User: The target is a bacterial CdiA-CT RNase A domain-containing protein from Enterobacterales, possibly just one domain of it: MKIWGHAIRGHVGKINAQLLARFEADPKIRASSTFTDMKTADWAIGNGVAANQDKISAFMAGSDTRIILNYESSTNIGRVIYKGQTKSIDSNKVVIVIDKDPLMPNGYRIQTAYPR

The starting design is a 91-residue minibinder: NRKSVRKKLELIIYNLVKQLEGVLSKKDRKKVAKAIAEMLGLDEIDDDIEMSEEGMRAIRRAMRRAMRRYLKENFGIKFEFEEEEEEEEEE

Folding the sequences together gives this model.
Amino acid sequence: MKIWGHAIRGHVGKINAQLLARFEADPKIRASSTFTDMKTADWAIGNGVAANQDKISAFMAGSDTRIILNYESSTNIGRVIYKGQTKSIDSNKVVIVIDKDPLMPNGYRIQTAYPR
Amino acid sequence: NRKSVRKKLELIIYNLVKQLEGVLSKKDRKKVAKAIAEMLGLDEIDDDIEMSEEGMRAIRRAMRRAMRRYLKENFGIKFEFEEEEEEEEEE
């Protein structure tokens, strides 16, 4: 399990019941999603970070404390339920939220990540 | 209370479907239970799923909403399920 495993655990291996329950717990969210499993999440996030290295480098040189990255995989990596729906849709798109973190060796951490 | 998440969810479905006695035939109640279980992904539960009591309450509300919608769309029935009172944990 990668160092971000605890940060993304709420978006990994969830069943539709759990995804739907999220709308009940937080009525403001517009979508509820899950990676298929932790191995898939690790792969998708690793590739997403690699694909966005130029943006991460610019982010680290700048003054912003948070960047939101997008990555489109060649394969489905999870499922999304949109508010008002009960059926999930397969997804190959990943959102990765990165915060600066001087305690990390590379100066940033994965704050969260999820399919969209 | 250390029942598996699968068994807790199955119990919730059972209790909701039981309220339909006298409204739907046994055959139709079984159809409703199966449809809701499939909609909620209960057949795909991994052995490692864990859930807080708050999470279970949120799922119970989601199941009631899903079942109410299913009954309206598939049987033309507007049914109001009894809401559960808060339960105290016995120590």

Where do they meet?

Reply: The site centers on a target helix carrying Asn16, Ala17, Gln18, Leu20, Ala21, Glu24 and Ala25, with loop residues such as Ile15 and Thr86 alongside. The binder faces it with its second and third helices and the loop between them. All structures and outcomes here are computed, and none is confirmed by experiment.

User: Mutations are always in the binder, and the start is our working design. Its Met39, in helix 2, makes a backbone hydrogen bond to the target's Asn16 and rests against Thr86. Does Met39Gly hold the target more firmly?

Reply: No, less firmly in the prediction, so Met39 stays. The candidate has no reliable placement on the target. Glycine probably costs both side-chain packing and helix stability.

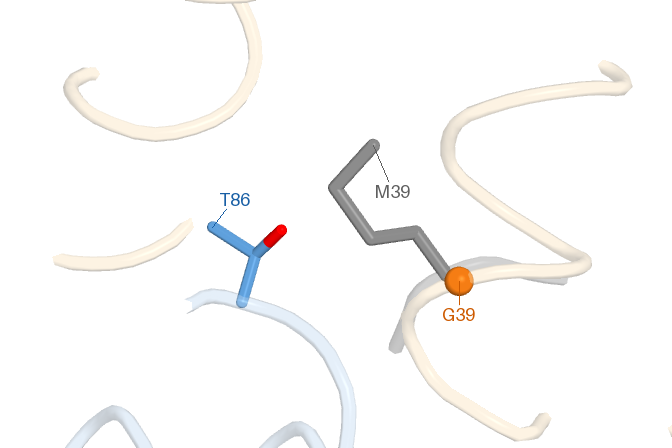
Met39Gly near the target's Thr86, with the old side chain gray, the new one orange and target residues blue, as in all close-ups. Each close-up shows one of several predicted models, with close polar atoms joined by dashes; the description keeps to bonds found in a majority of the models.

User: Met51, in the loop, lies against the target's Gln18, and Ala58, in helix 3, against Ala21. Is Met51Phe + Ala58Leu going to bind worse?

Reply: No, it is predicted to bind better and becomes the working design. Phe51 keeps the Gln18 contact and Leu58 reaches the target's Glu24 and Ala25, while the binder's Ile59 loses Ala21. Leucine plausibly covers more of the target helix, but either mutation could supply the gain.

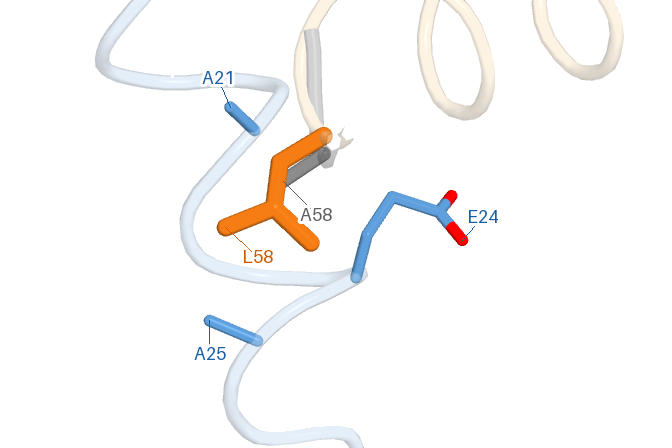
Ala58Leu beside the target's Ala21, Glu24 and Ala25.

User: Leu58 now meets the target's Glu24 and Ala25, and Arg65, further along helix 3, forms a salt bridge with Glu24. What is the expected effect of Leu58Glu + Arg65Leu?

Reply: It is expected to diminish binding greatly, so neither is kept. No dependable complex emerges. Putting a negative charge near Glu24 while removing its positive partner is a likely cause.

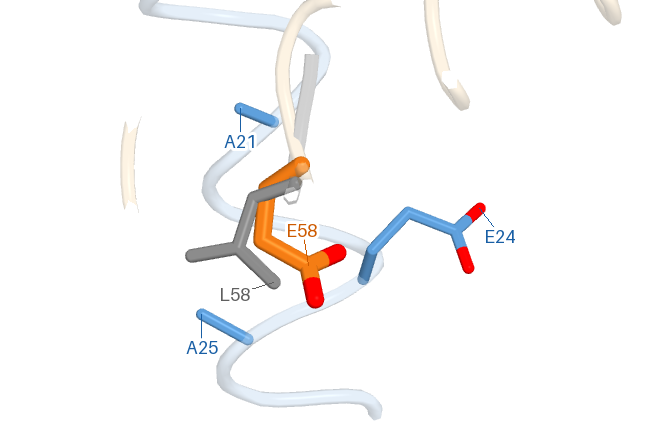
Leu58Glu with the target's Ala21, Glu24 and Ala25.

User: Back to Met39, with its contacts to the target's Asn16 and Thr86. True or false: Met39Ile would outperform the working design.

Reply: False, it is predicted to fall far short and is set aside. Its position on the target is uncertain. Isoleucine branches close to the backbone and may fit poorly in this particular design.

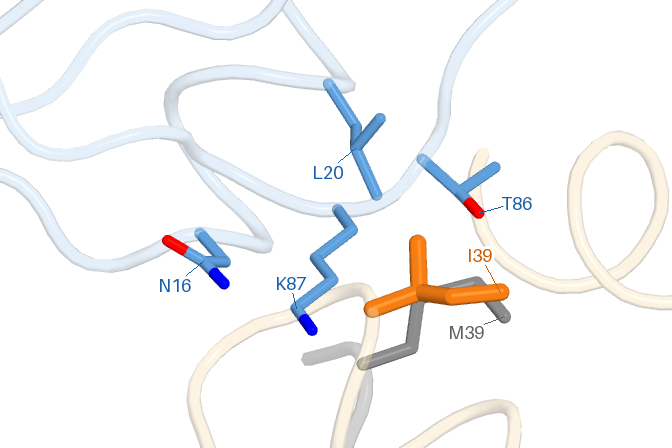
Met39Ile laid onto the earlier pose, near the target's Asn16, Leu20, Thr86 and Lys87.

User: Does Met39Tyr, replacing that same neighbor of Asn16 and Thr86, give a firmer hold?

Reply: No, the predicted hold is much weaker, and Met39 remains. Again the binder finds no convincing placement. A rigid aromatic ring may be too bulky for the space methionine occupies.

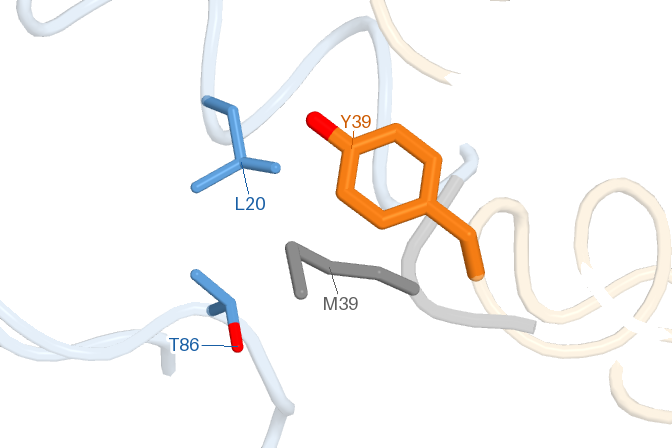
Met39Tyr near the target's Leu20 and Thr86.

User: Arg65 pairs with the target's Glu24, and Ala66 just grazes Thr86. Is Arg65Tyr + Ala66His going to bind worse?

Reply: Yes, far worse by prediction, and both are dropped. The model cannot settle on a bound arrangement. Tyrosine cannot replace the salt bridge and histidine may crowd Thr86, though their effects are not separable here.

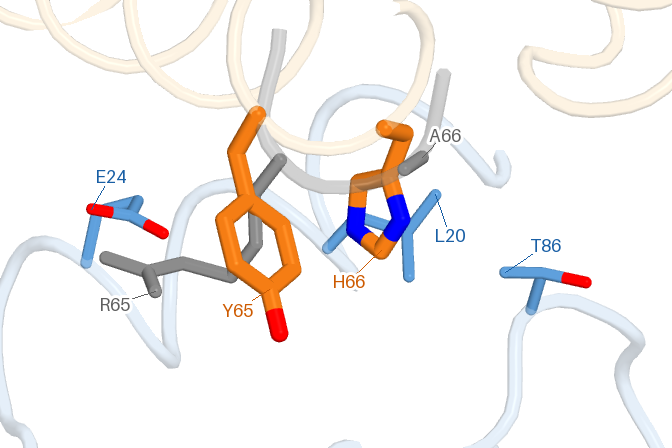
Arg65Tyr + Ala66His with the target's Leu20, Glu24 and Thr86.

User: Leu40, in helix 2, sits against the target's Ala17, and their backbones share a hydrogen bond. Phe51 lies on Gln18. What should we expect from Leu40Phe + Phe51Trp?

Reply: Essentially no effect on binding is expected, so the working design stands. Phe40 keeps both Ala17 interactions and adds the target's Leu20, while Trp51 has no lasting target contact. The two could be offsetting each other, or both could matter little.

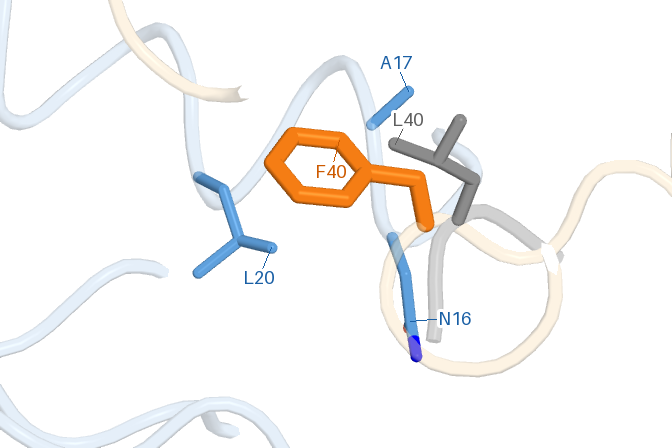
Leu40Phe beside the target's Asn16, Ala17 and Leu20.

User: Gly55, in helix 3, makes no consistent contact with the target. True or false: Gly55Gln would outperform the working design.

Reply: True, by a large predicted margin, and it is carried forward. Gln55 only brushes the target's Gln18, and the binder's Met39 loses its packing on Thr86, so contacts hardly explain the gain. Glutamine favors helices more than glycine does and may steady helix 3.

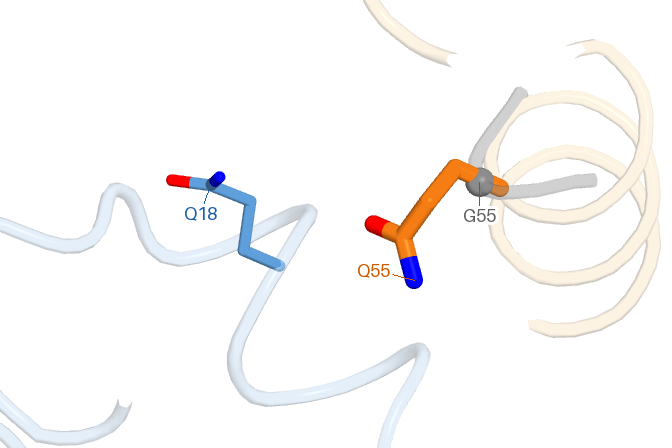
Gly55Gln near the target's Gln18.

User: Ile36, in helix 2, also has no regular target contact. Does Ile36Met bind more firmly?

Reply: No, much less firmly in the model, so Ile36 stays. Met36 does not engage the target either, and Met39 even regains Thr86. The contacts leave this unexplained, though packing within the binder may be disturbed.

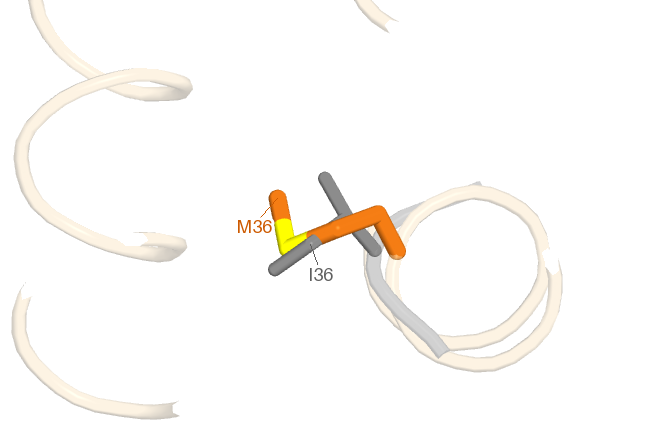
Ile36Met, with no target residue close enough to be drawn.

User: Leu58 at this point covers the target's Ala21, Glu24 and Ala25, and Arg65 still pairs with Glu24. Is Leu58Asp + Arg65Tyr going to bind worse?

Reply: Yes, it is predicted to be much worse and is not kept. Asp58 retains the alanines but loses Glu24, while Tyr65 turns to the target's Thr86 and hydrogen-bonds to the Gly84 backbone. The binder's Arg61 also loses its own salt bridge to Glu24, and Ile59 leaves Ala17. The new contacts apparently cannot repay the lost charge pairing and nonpolar packing.

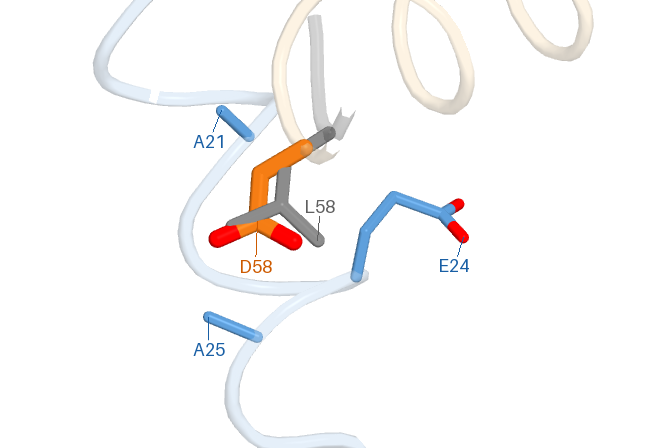
Leu58Asp with the target's Ala21, Glu24 and Ala25.

User: Leu40 still packs and hydrogen-bonds with the target's Ala17. What is the expected effect of Leu40Phe alone?

Reply: It is expected to diminish binding, so leucine stays. Phe40 again keeps Ala17 and adds Leu20, and Met39 recovers Thr86, so more contacts need not mean a better fit. The earlier tie included Trp51 and lacked Gln55, but neither comparison shows an advantage for the ring.

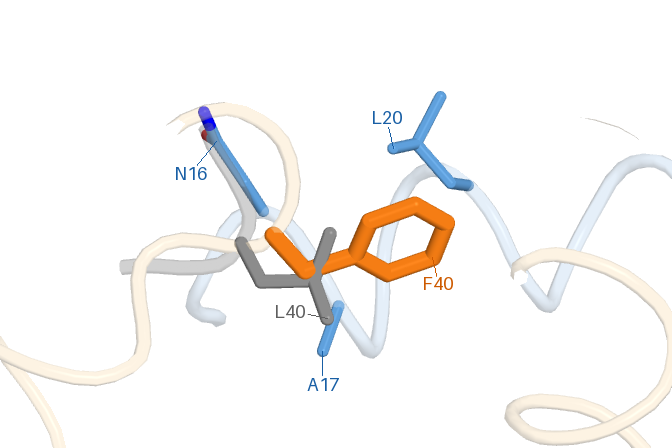
Leu40Phe with the target's Asn16, Ala17 and Leu20.

User: True or false: Leu40Asn, at that same contact with Ala17, would outperform the working design.

Reply: False, it is predicted to underperform badly and is discarded. No trustworthy binding position appears. Asparagine could in principle keep the backbone hydrogen bond, but its polar side chain probably makes a poor partner for alanine's methyl group.

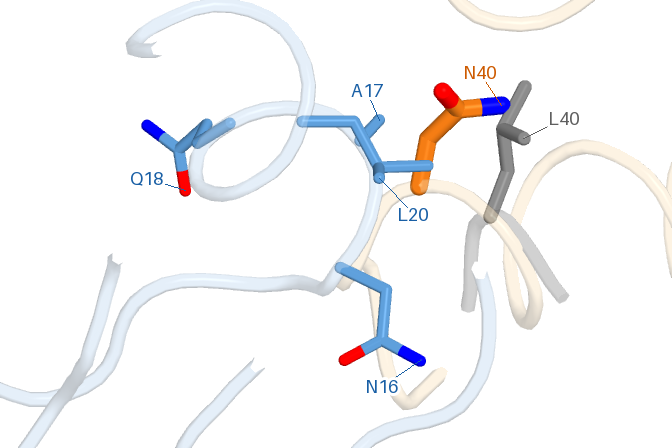
Leu40Asn laid onto the earlier pose, near the target's Asn16, Ala17, Gln18 and Leu20.

User: Ala37, in helix 2, has no stable target contact, while Leu58 spans Ala21, Glu24 and Ala25. Does Ala37Met + Leu58Pro hold more firmly?

Reply: No, far less firmly as computed, and neither is retained. Met37 stays off the target and Pro58 keeps only Ala21. Met39 regains Thr86, but Arg61 loses its salt bridge to Glu24. Proline likely distorts helix 3, although Met37 could share the blame.

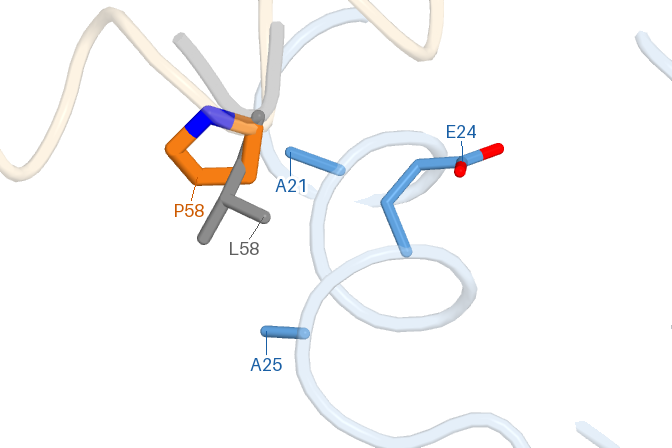
Leu58Pro beside the target's Ala21, Glu24 and Ala25.

User: Is Leu58Phe, putting a ring where leucine meets those three target residues, going to bind worse?

Reply: Yes, much worse in the prediction, so Leu58 remains. The binder shifts, and Phe58 lands on the target's Leu20, Phe23 and Glu24. Met39 picks up Thr86, Ile49 reaches Gln18 and Phe51 reaches Ala17, but Ile59 leaves Ala17 and Arg61 loses Glu24 altogether. The ring seems too large to sit where leucine does.

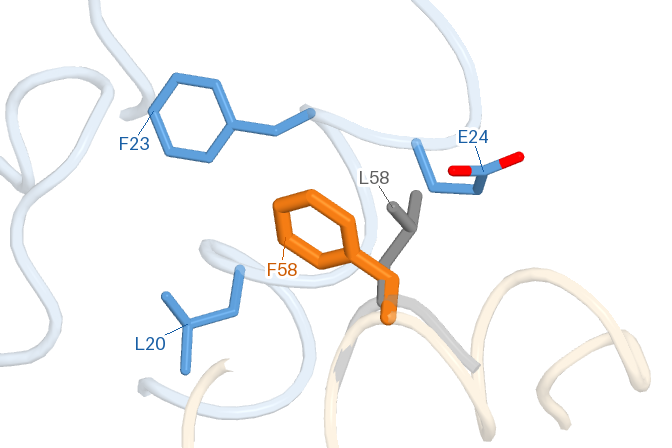
Leu58Phe with the target's Leu20, Phe23 and Glu24, the old binder laid onto the new pose.

User: Leu40 holds the target's Ala17, and Gly41, in the loop after it, lightly touches Ile15 and Asn16. What is expected of Leu40Pro + Gly41Ser?

Reply: Binding is expected to drop sharply, and both are rejected. There is no well-defined complex. Proline may deform the backbone that bonds to Ala17, and serine may resist a turn that glycine allows.

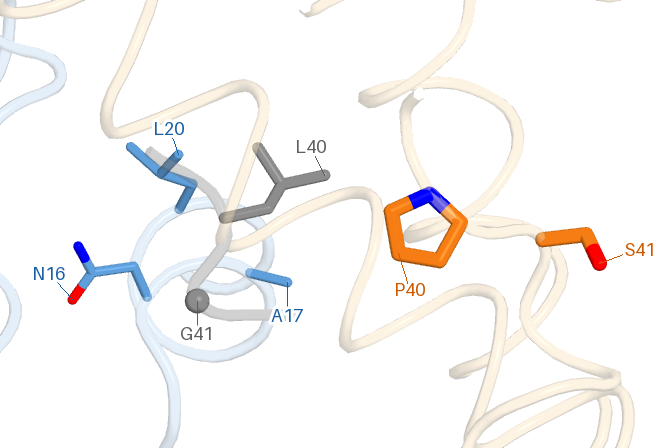
Leu40Pro + Gly41Ser laid onto the earlier pose, near the target's Asn16, Ala17 and Leu20.

User: Ile12, in helix 1, makes no sustained target contact, and Met39 currently has just its backbone hydrogen bond to Asn16. True or false: Ile12Asp + Met39Ile would outperform the working design.

Reply: True, it is predicted to do better and becomes the working design. Ile39 keeps the hydrogen bond and packs against the target's Thr86, while Asp12 stays off the target. Met39Ile alone fared far worse earlier, so its effect seems to depend on context. Asp12, the Gln55 acquired since, or both may make the difference, and the contacts do not say which.

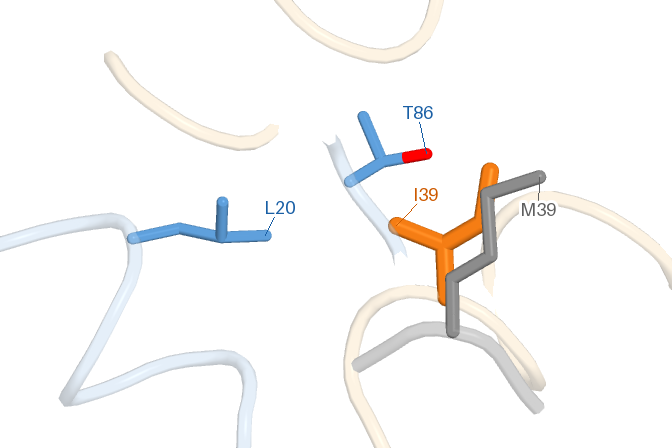
Met39Ile near the target's Leu20 and Thr86.

User: Leu58 lies across the target's Ala21, Glu24 and Ala25, and Ala62, a helical turn away, rests on Leu20. Does Leu58Trp + Ala62Gln bind more firmly?

Reply: No, far less firmly by prediction, so the working design is unchanged. The candidate cannot be placed with any certainty. Both side chains grow, probably crowding the place where the helices meet.

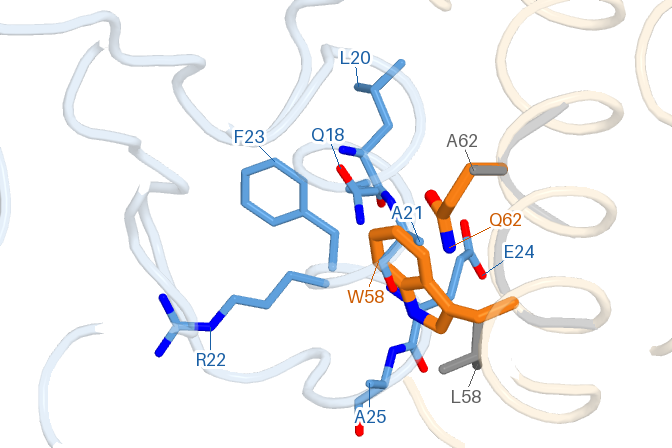
Leu58Trp + Ala62Gln laid onto the earlier pose, near target residues including Leu20, Ala21, Glu24 and Ala25.

User: Which design is best overall?

Reply: It is the one carrying Ile12Asp + Met39Ile + Met51Phe + Gly55Gln + Ala58Leu, with a confidently modelled interface and far better predicted binding than the start.

Its sequence is: NRKSVRKKLELDIYNLVKQLEGVLSKKDRKKVAKAIAEILGLDEIDDDIEFSEEQMRLIRRAMRRAMRRYLKENFGIKFEFEEEEEEEEEE

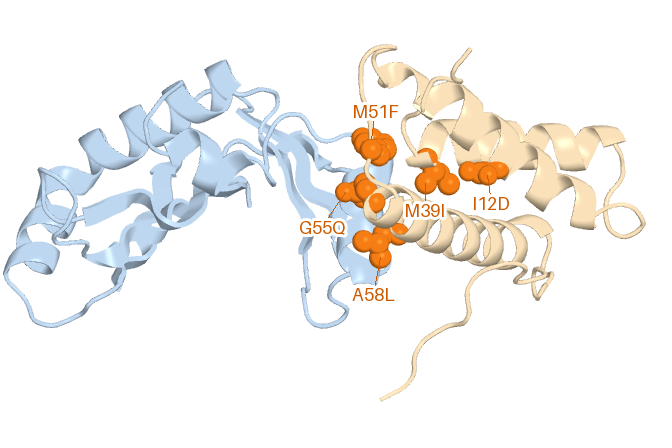
The final complex, with the target pale blue, the binder pale orange and side chains that differ from the start as orange spheres.

User: What does this target want from a binder?

Reply: The predictions favor moderately sized nonpolar side chains along the target helix. The binder's Leu40 and Ile59 cover Ala17, Leu58 spans Ala21, Glu24 and Ala25, and small Ala62 meets Leu20. From the loop, Ile45 and Phe51 cover Ile15, with Phe51 also on Gln18.

They also favor positive charge facing the target's Glu24, supplied by Arg61 and Arg65, although Arg65 is never replaced alone. Backbone hydrogen bonds join binder positions 39 and 40 to the target's Asn16 and Ala17, and Arg69 bonds to the Gly84 backbone. Position 39 suits methionine or, in the final context, isoleucine against Thr86. Positions with little or no target contact matter too, with glutamine preferred over glycine at 55 and isoleucine over methionine at 36.

The predictions argue against glycine or tyrosine at 39, asparagine or phenylalanine at 40, and phenylalanine at 58. On the weaker evidence of paired mutations, they also discourage acidic residues or tryptophan at 58, proline at 40 or 58, a larger residue at 62, and giving up Arg65.